# Substitutions in a minibinder against a bacterial DUF1971 domain-containing protein

The target was a bacterial DUF1971 domain-containing protein: MNYQNEALPQGAVKAGSTPSMTEETVVPGILKKHLAPKGKFGYLVVEEGALQFVWEDDADNVLDADPEHPILIFPERYHHVSITGKVRFRVEFYDVGGIDIADSLSNEGERPGEDFL

The starting minibinder was: SQKIINFFIYMILQGASHGLESRYAKEAIYYLSKYLKKNPEKAEEILKKVEEYINEFFFGKNREAGLKILERIKKEAAQ

In silico complex, binder last:
Amino acid sequence: MNYQNEALPQGAVKAGSTPSMTEETVVPGILKKHLAPKGKFGYLVVEEGALQFVWEDDADNVLDADPEHPILIFPERYHHVSITGKVRFRVEFYDVGGIDIADSLSNEGERPGEDFL
Amino acid sequence: SQKIINFFIYMILQGASHGLESRYAKEAIYYLSKYLKKNPEKAEEILKKVEEYINEFFFGKNREAGLKILERIKKEAAQ
């Protein structure tokens, strides 16, 4: 098992969350290369089962996630999720203290899961 | 179904998080309104569930932006 060893930064403020998703209800864009926006951290929480997480710039280092081992998703870093079996999970989005939300509105990155659309 | 509701919520969350003028917001409006035009019998329930979700699970400026994107989807779908 290869777990990430990161925690949400102090002062993180929840901005929103996806619904809980399963291997049958997951949005395909999460399974394809995408990134979190500037100024936002993702926090992938496994509720049941397990999944794998891959940074596109570190693809040889596949990370495991389960209910005791969430994944902190750094802003602007390309990644994808791999579903390996039965799982239920969600992704929470957090703003970090000291980051101006207005700057996030002025920036555009590559669309995650562009092939989905 | 729940899969399409998840899709709407994810697309709107991405649009709100990247910003109202972002390509993500524009693509959410385009594709989700197109889906509603193609599936008018489902539109009322989808829009109701999505709005309820945004009000409950989006916060702060993300909620404001999410609701604006949803209103733009409704307007585009009505054209």

All structures were computed, and every verdict on binding came from a predicted interface score rather than a measurement.

1. The variant Y10W/H18K ranked far worse than the starting design, which remained the reference. Binder Y10, in helix 1, had rested against target V27 and I30, and loop residue H18 against target P37. The variant could not be placed reliably. Tryptophan may have been too bulky for the tyrosine's site, but the two substitutions were not separated.

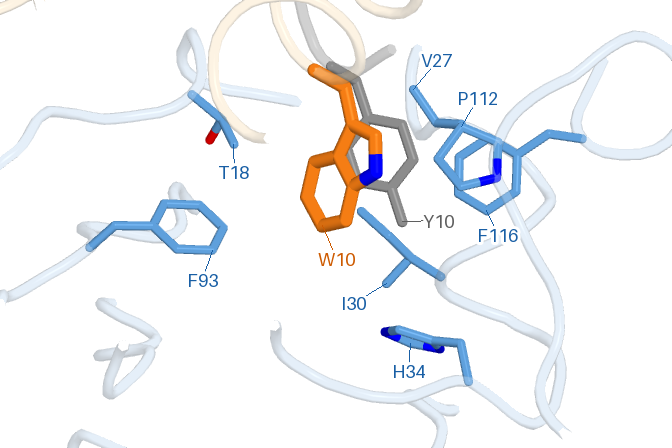
Y10W, with the old side chain in gray, the new one in orange and target residues, including V27, I30 and H34, in blue. Here and below, any dashes link polar atoms that lie close in one sampled model; the discussion ignores those that don't recur across predictions.

2. A16G/E27D was favored by the calculation and became the reference. Binder loop position 16 went from no consistent contact to grazing target I101. In helix 2, D27 kept the salt bridge to target R111 without E27's close approach to the like-charged target E114. The shorter acid may have eased repulsion, although glycine could also have contributed. Binder Y31 gained packing against target G113 and E114.

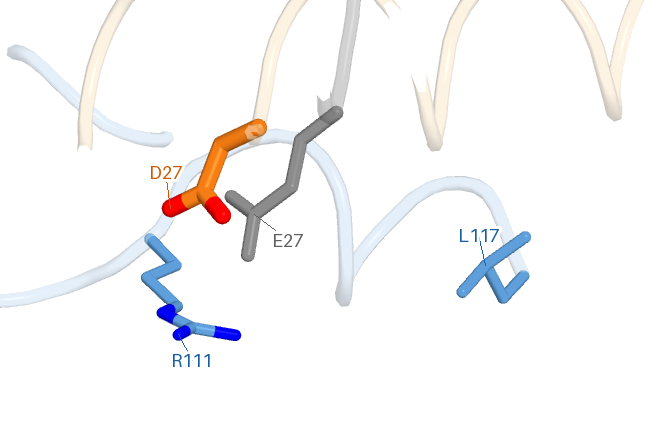
E27D beside target R111 and L117.

3. Y10S/F58L gave a large predicted loss and was dropped. Binder Y10 had lain against target T18, V27 and I30, whereas loop residue F58 only skimmed target A15, G16 and S17. No dependable pose emerged. Removal of the well-packed tyrosine ring seemed the likelier cause, though it was not isolated.

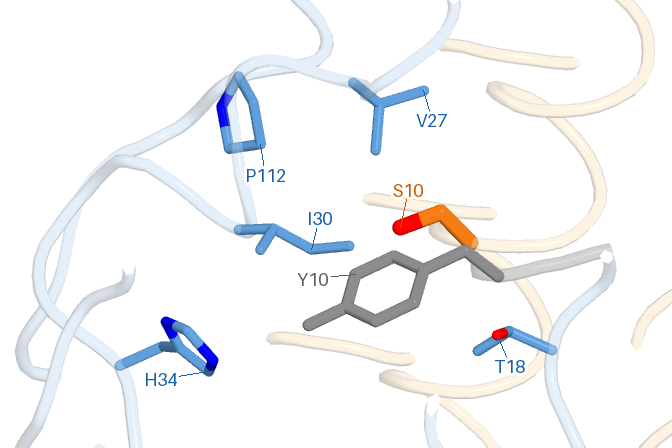
Y10S among target T18, V27, I30 and H34.

4. K61M ranked level with the reference and was not adopted. In helix 4, binder K61 had formed a salt bridge with target D100, which the neutral methionine merely brushed. The ion pair therefore appeared dispensable.

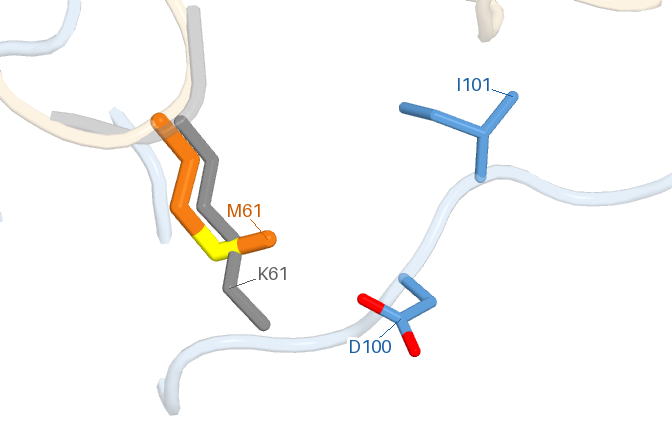
K61M next to target D100 and I101.

5. G16V/K61N was inferior by the score, so the reference stood. Binder V16 grazed target I101 as glycine had, N61 lost the bridge to target D100, and binder L13 lost its packing against target S17. Since the bridge had proved expendable with methionine, a branched residue straining the loop or asparagine's low helix propensity offered more plausible explanations.

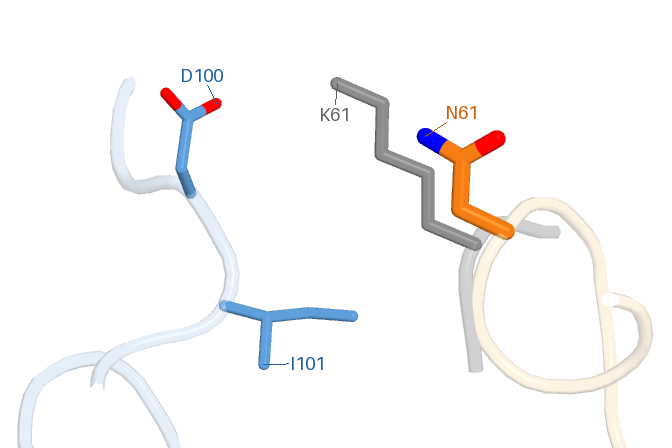
K61N with target D100 and I101.

6. Y10V/S17K/K34Y was strongly disfavored by the calculation and was set aside. In the reference, binder Y10 contacted target T18, V27 and I30, binder loop residue S17 lay against target K40 and F93, and K34 in helix 2 had no lasting partner. The variant had no trustworthy pose. Losing the ring and placing a positive charge near target K40 were both possible causes.

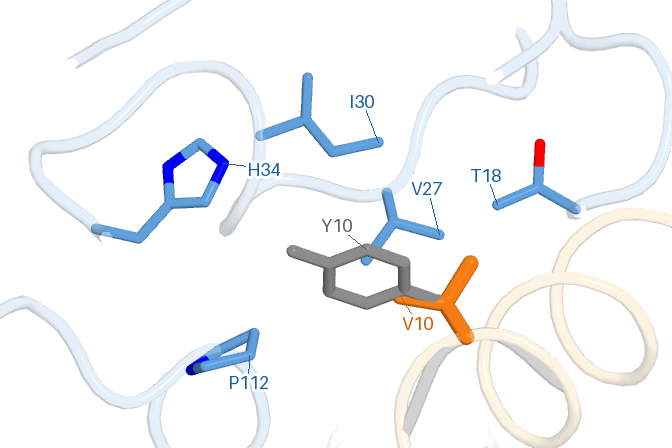
Y10V, with the variant laid onto the earlier design's pose, near target T18, V27, I30 and H34.

7. M11F/S17K ranked far worse and was discarded. Binder M11, in helix 1, had only a glancing contact with target G113, while binder S17 sat against target K40 and F93. Placement was again uncertain, this time with Y10 intact. Both variants carrying S17K had thus fared badly, consistent with crowding or repulsion at target K40, although neither tested it alone.

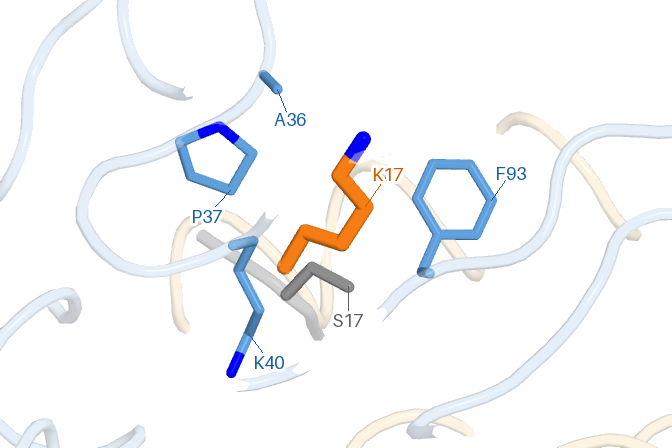
S17K beside target A36, P37, K40 and F93.

8. I9F produced a predicted loss, and isoleucine was retained. Both side chains reached from helix 1 to target P19. With phenylalanine, however, binder N6 lost contact with that proline and binder L13 with target S17 and T18, even as binder F57 gained contacts with the latter pair. The larger ring probably disturbed the seating of helix 1.

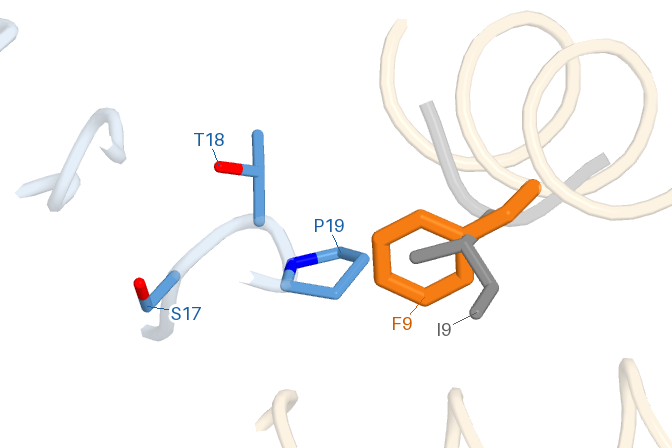
I9F near target S17, T18 and P19.

9. L13S/E21W was neither favored nor disfavored, leaving the reference unchanged. In helix 1, binder S13 gave up leucine's packing against target S17 and T18, kept target F93, and hydrogen-bonded through its backbone to target K40. Binder loop position 21, previously unengaged, just reached target S104. Contacts gained and lost across the interface may have offset one another.

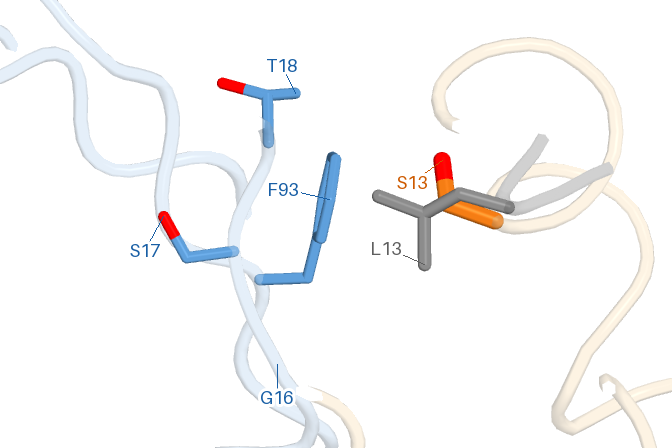
L13S with target G16, S17, T18 and F93.

10. Y10H was far inferior by the score and was rejected. The tyrosine had packed against target T18, V27 and I30, and with histidine no reliable pose was found. This single substitution showed the prediction's dependence on binder Y10. Together with the tryptophan, serine and valine variants, it suggested a site matched to tyrosine's size and chemistry, where an aromatic ring alone was insufficient.

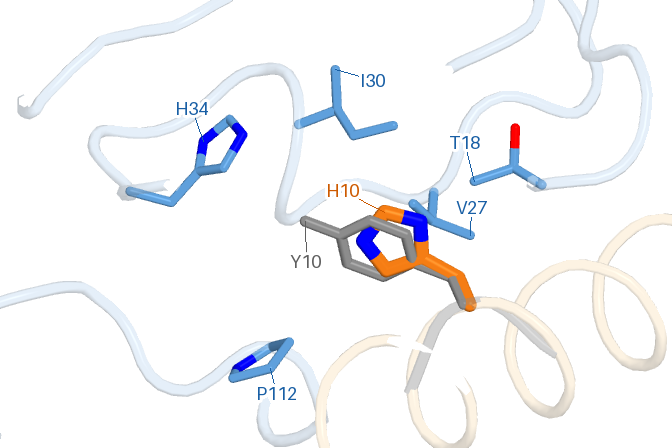
Y10H among target T18, V27, I30 and H34.

11. H18P brought a predicted gain and was carried forward. Binder H18 had leaned on target P37, whereas the proline only grazed target I101. Along helix 1, binder Q2, N6 and L13 gained contacts with target T25, M21 and G16, respectively, though L13 lost target T18. Proline restricts the backbone, so it may have acted by shaping the loop and repositioning the helix.

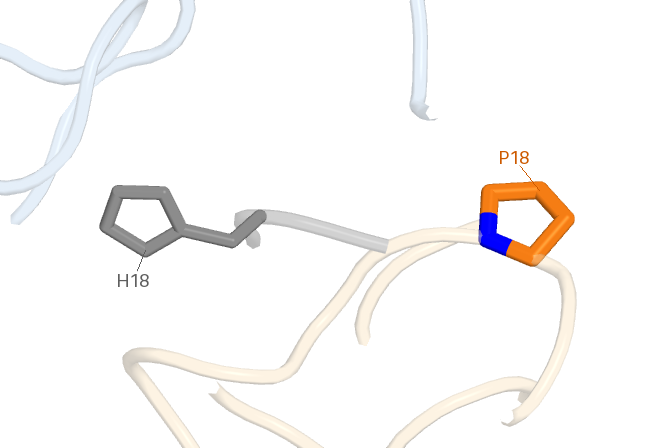
H18P, with the old binder laid onto the new pose and no target residue near enough to be drawn.

12. Q14Y/D27E/F59E ranked worse and was not kept. In helix 1, binder Y14 retained target F93 and added contact with target P37 and a hydrogen bond to the backbone of target L35. Binder E27 preserved the bridge to target R111. Binder loop residue E59 held target K14 and A15 but lost target G16. A charge in place of that nonpolar ring, or the longer acid at position 27, may have outweighed the additions.

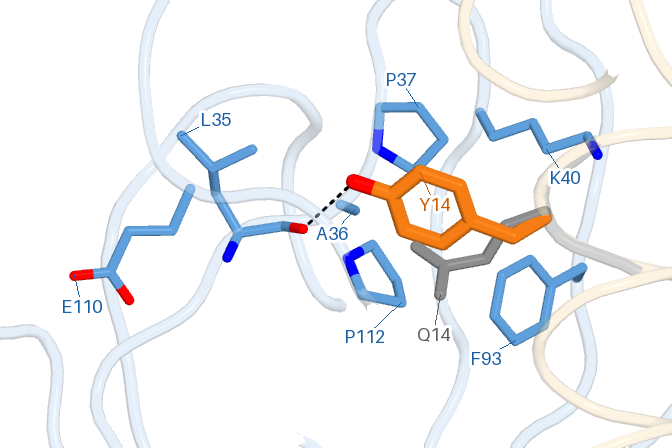
Q14Y beside target residues including L35, P37 and F93.

13. Y53M/F59L was superior by the score and became the reference. In helix 3, binder M53 lost tyrosine's hydrogen bonds to the backbone of target S17 and T18 and scarcely reached target P19. Binder L59 lost target G16 but kept the packing on target K14 and A15 and the backbone hydrogen bond to the latter. These local changes did not explain the gain; new contacts from binder K34 and K38 to target E114, including a salt bridge, may have helped.

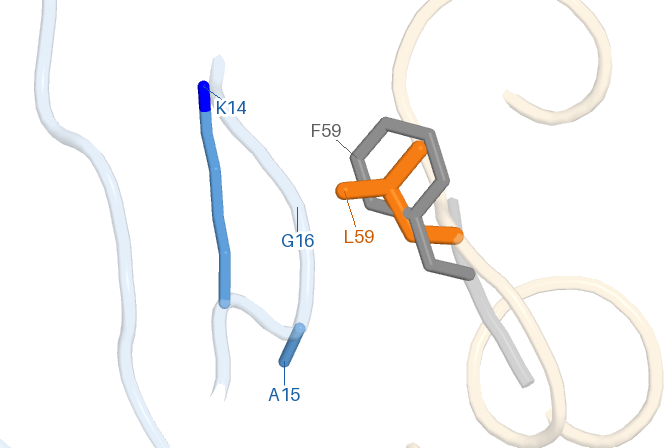
F59L alongside target K14, A15 and G16.

14. Q2Y/K26V led to a large predicted loss, and the reference stood. Binder position 2 in helix 1 still met target T25, and position 26 in helix 2 still brushed target L105, so the direct contacts did not account for the result. Binder K3, I4 and Y10 lost packing against target P28, L117 and F116, respectively, which suggested a shift of helix 1.

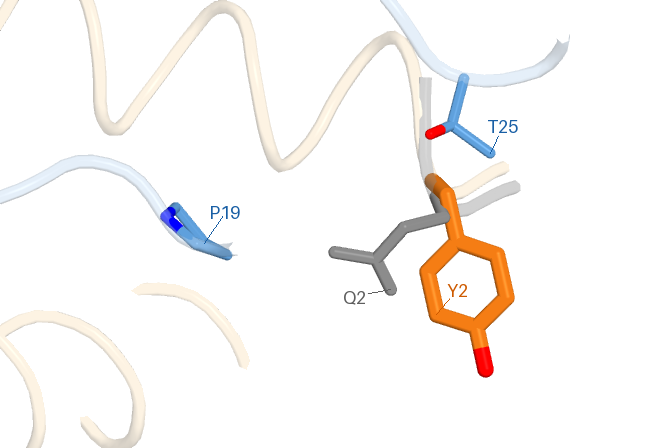
Q2Y near target P19 and T25.

15. L59M ranked about the same as the reference, and leucine stayed. Methionine reproduced the packing against target K14 and A15 and the backbone-to-backbone hydrogen bond with A15. Because that bond needs no particular side chain, this loop position could apparently accept either nonpolar residue.

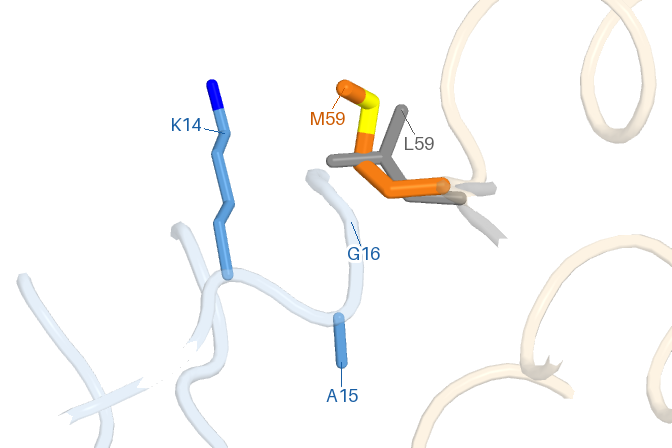
L59M with target K14, A15 and G16.

16. The calculation strongly disfavored Y35H/F58S, which was dropped. Binder Y35, in helix 2, had packed against target L117, whereas histidine found no steady partner. Binder S58 skimmed target A15 and G16 but no longer target S17. The lost hydrophobic contact may have mattered, as may any support F58 gave the binder's own fold. New hydrogen bonds elsewhere did not compensate.

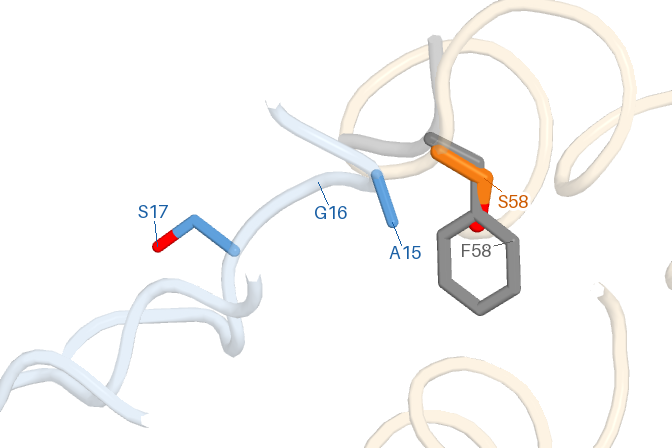
F58S beside target A15, G16 and S17.

17. Y31F was roughly equivalent by the score and was not taken up. From helix 2, either ring lay against target G113 and E114, so the hydroxyl appeared to add little in this reference.

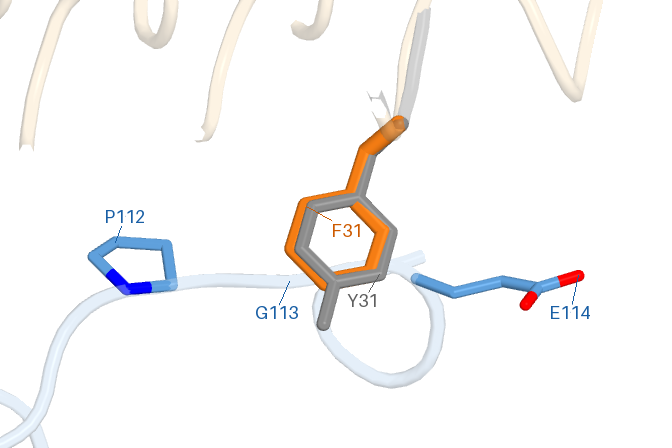
Y31F near target P112, G113 and E114.

18. F7Y/Y24H/M53Y ranked better and was adopted. In helix 1, binder Y7 kept the packing against target V27, F116 and L117 and added a hydrogen bond to target D115. In helix 2, H24 stayed on target P37 and bonded to the backbone of target L35. Binder Y53 restored the bonds to the backbone of target S17 and T18. Together these bonds may have outweighed the lost salt bridges from binder K34 and K38 to target E114, but no substitution could be credited individually.

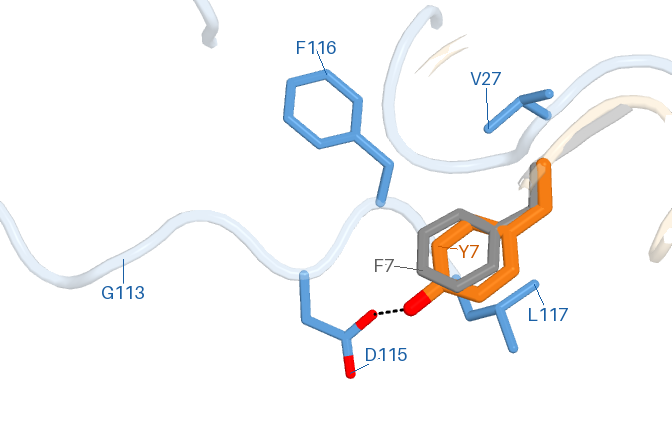
F7Y among target V27, G113, D115, F116 and L117.

Variant 18 was the best design overall and ranked far better than the start, from which it differed by F7Y/A16G/H18P/Y24H/E27D/F59L. Its interface was predicted with confidence, and its sequence was: SQKIINYFIYMILQGGSPGLESRHAKDAIYYLSKYLKKNPEKAEEILKKVEEYINEFFLGKNREAGLKILERIKKEAAQ

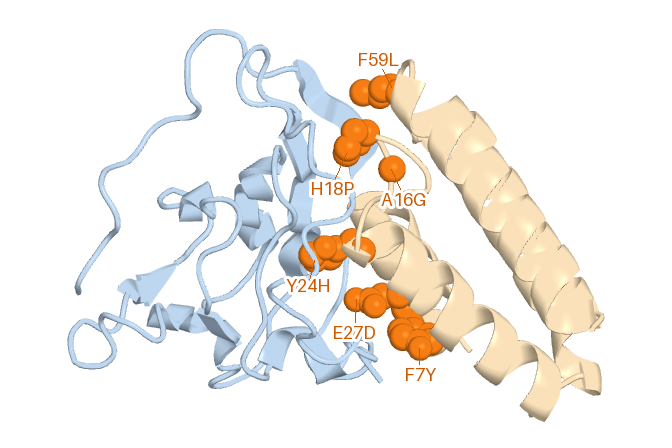
The whole final complex, with the target in pale blue, the binder in pale orange and side chains that differ from the start as orange spheres.

The predictions favored an interface built around binder helix 1. The clearest requirement was tyrosine at position 10, which in the final model packed against target T18, V27, I30, F93 and F116 and hydrogen-bonded to target H34. Nearby, isoleucine was preferred to phenylalanine at position 9, and Y7 combined hydrophobic packing with a bond to target D115. From binder helix 2, the rings of Y31 and Y35 covered the target's C-terminal loop, while H24 and the short acid D27 each belonged to a favored combination.

In the binder loop after helix 1, the calculation favored proline at position 18, accompanied by small residues at 16 and 17 whose backbones bonded to target K40. Binder position 59 accepted leucine or methionine while pairing with the backbone of target A15. Binder Y53 offered further bonds to the target backbone, although gains accompanied both its removal and its return. Salt bridges to target D100 and E114 appeared expendable.

The predictions argued most directly against replacing binder Y10 or putting a bulky ring at position 9. On the weaker evidence of combined substitutions, they also disfavored lysine at position 17 and the sets G16V/K61N, Q14Y/D27E/F59E, Q2Y/K26V and Y35H/F58S.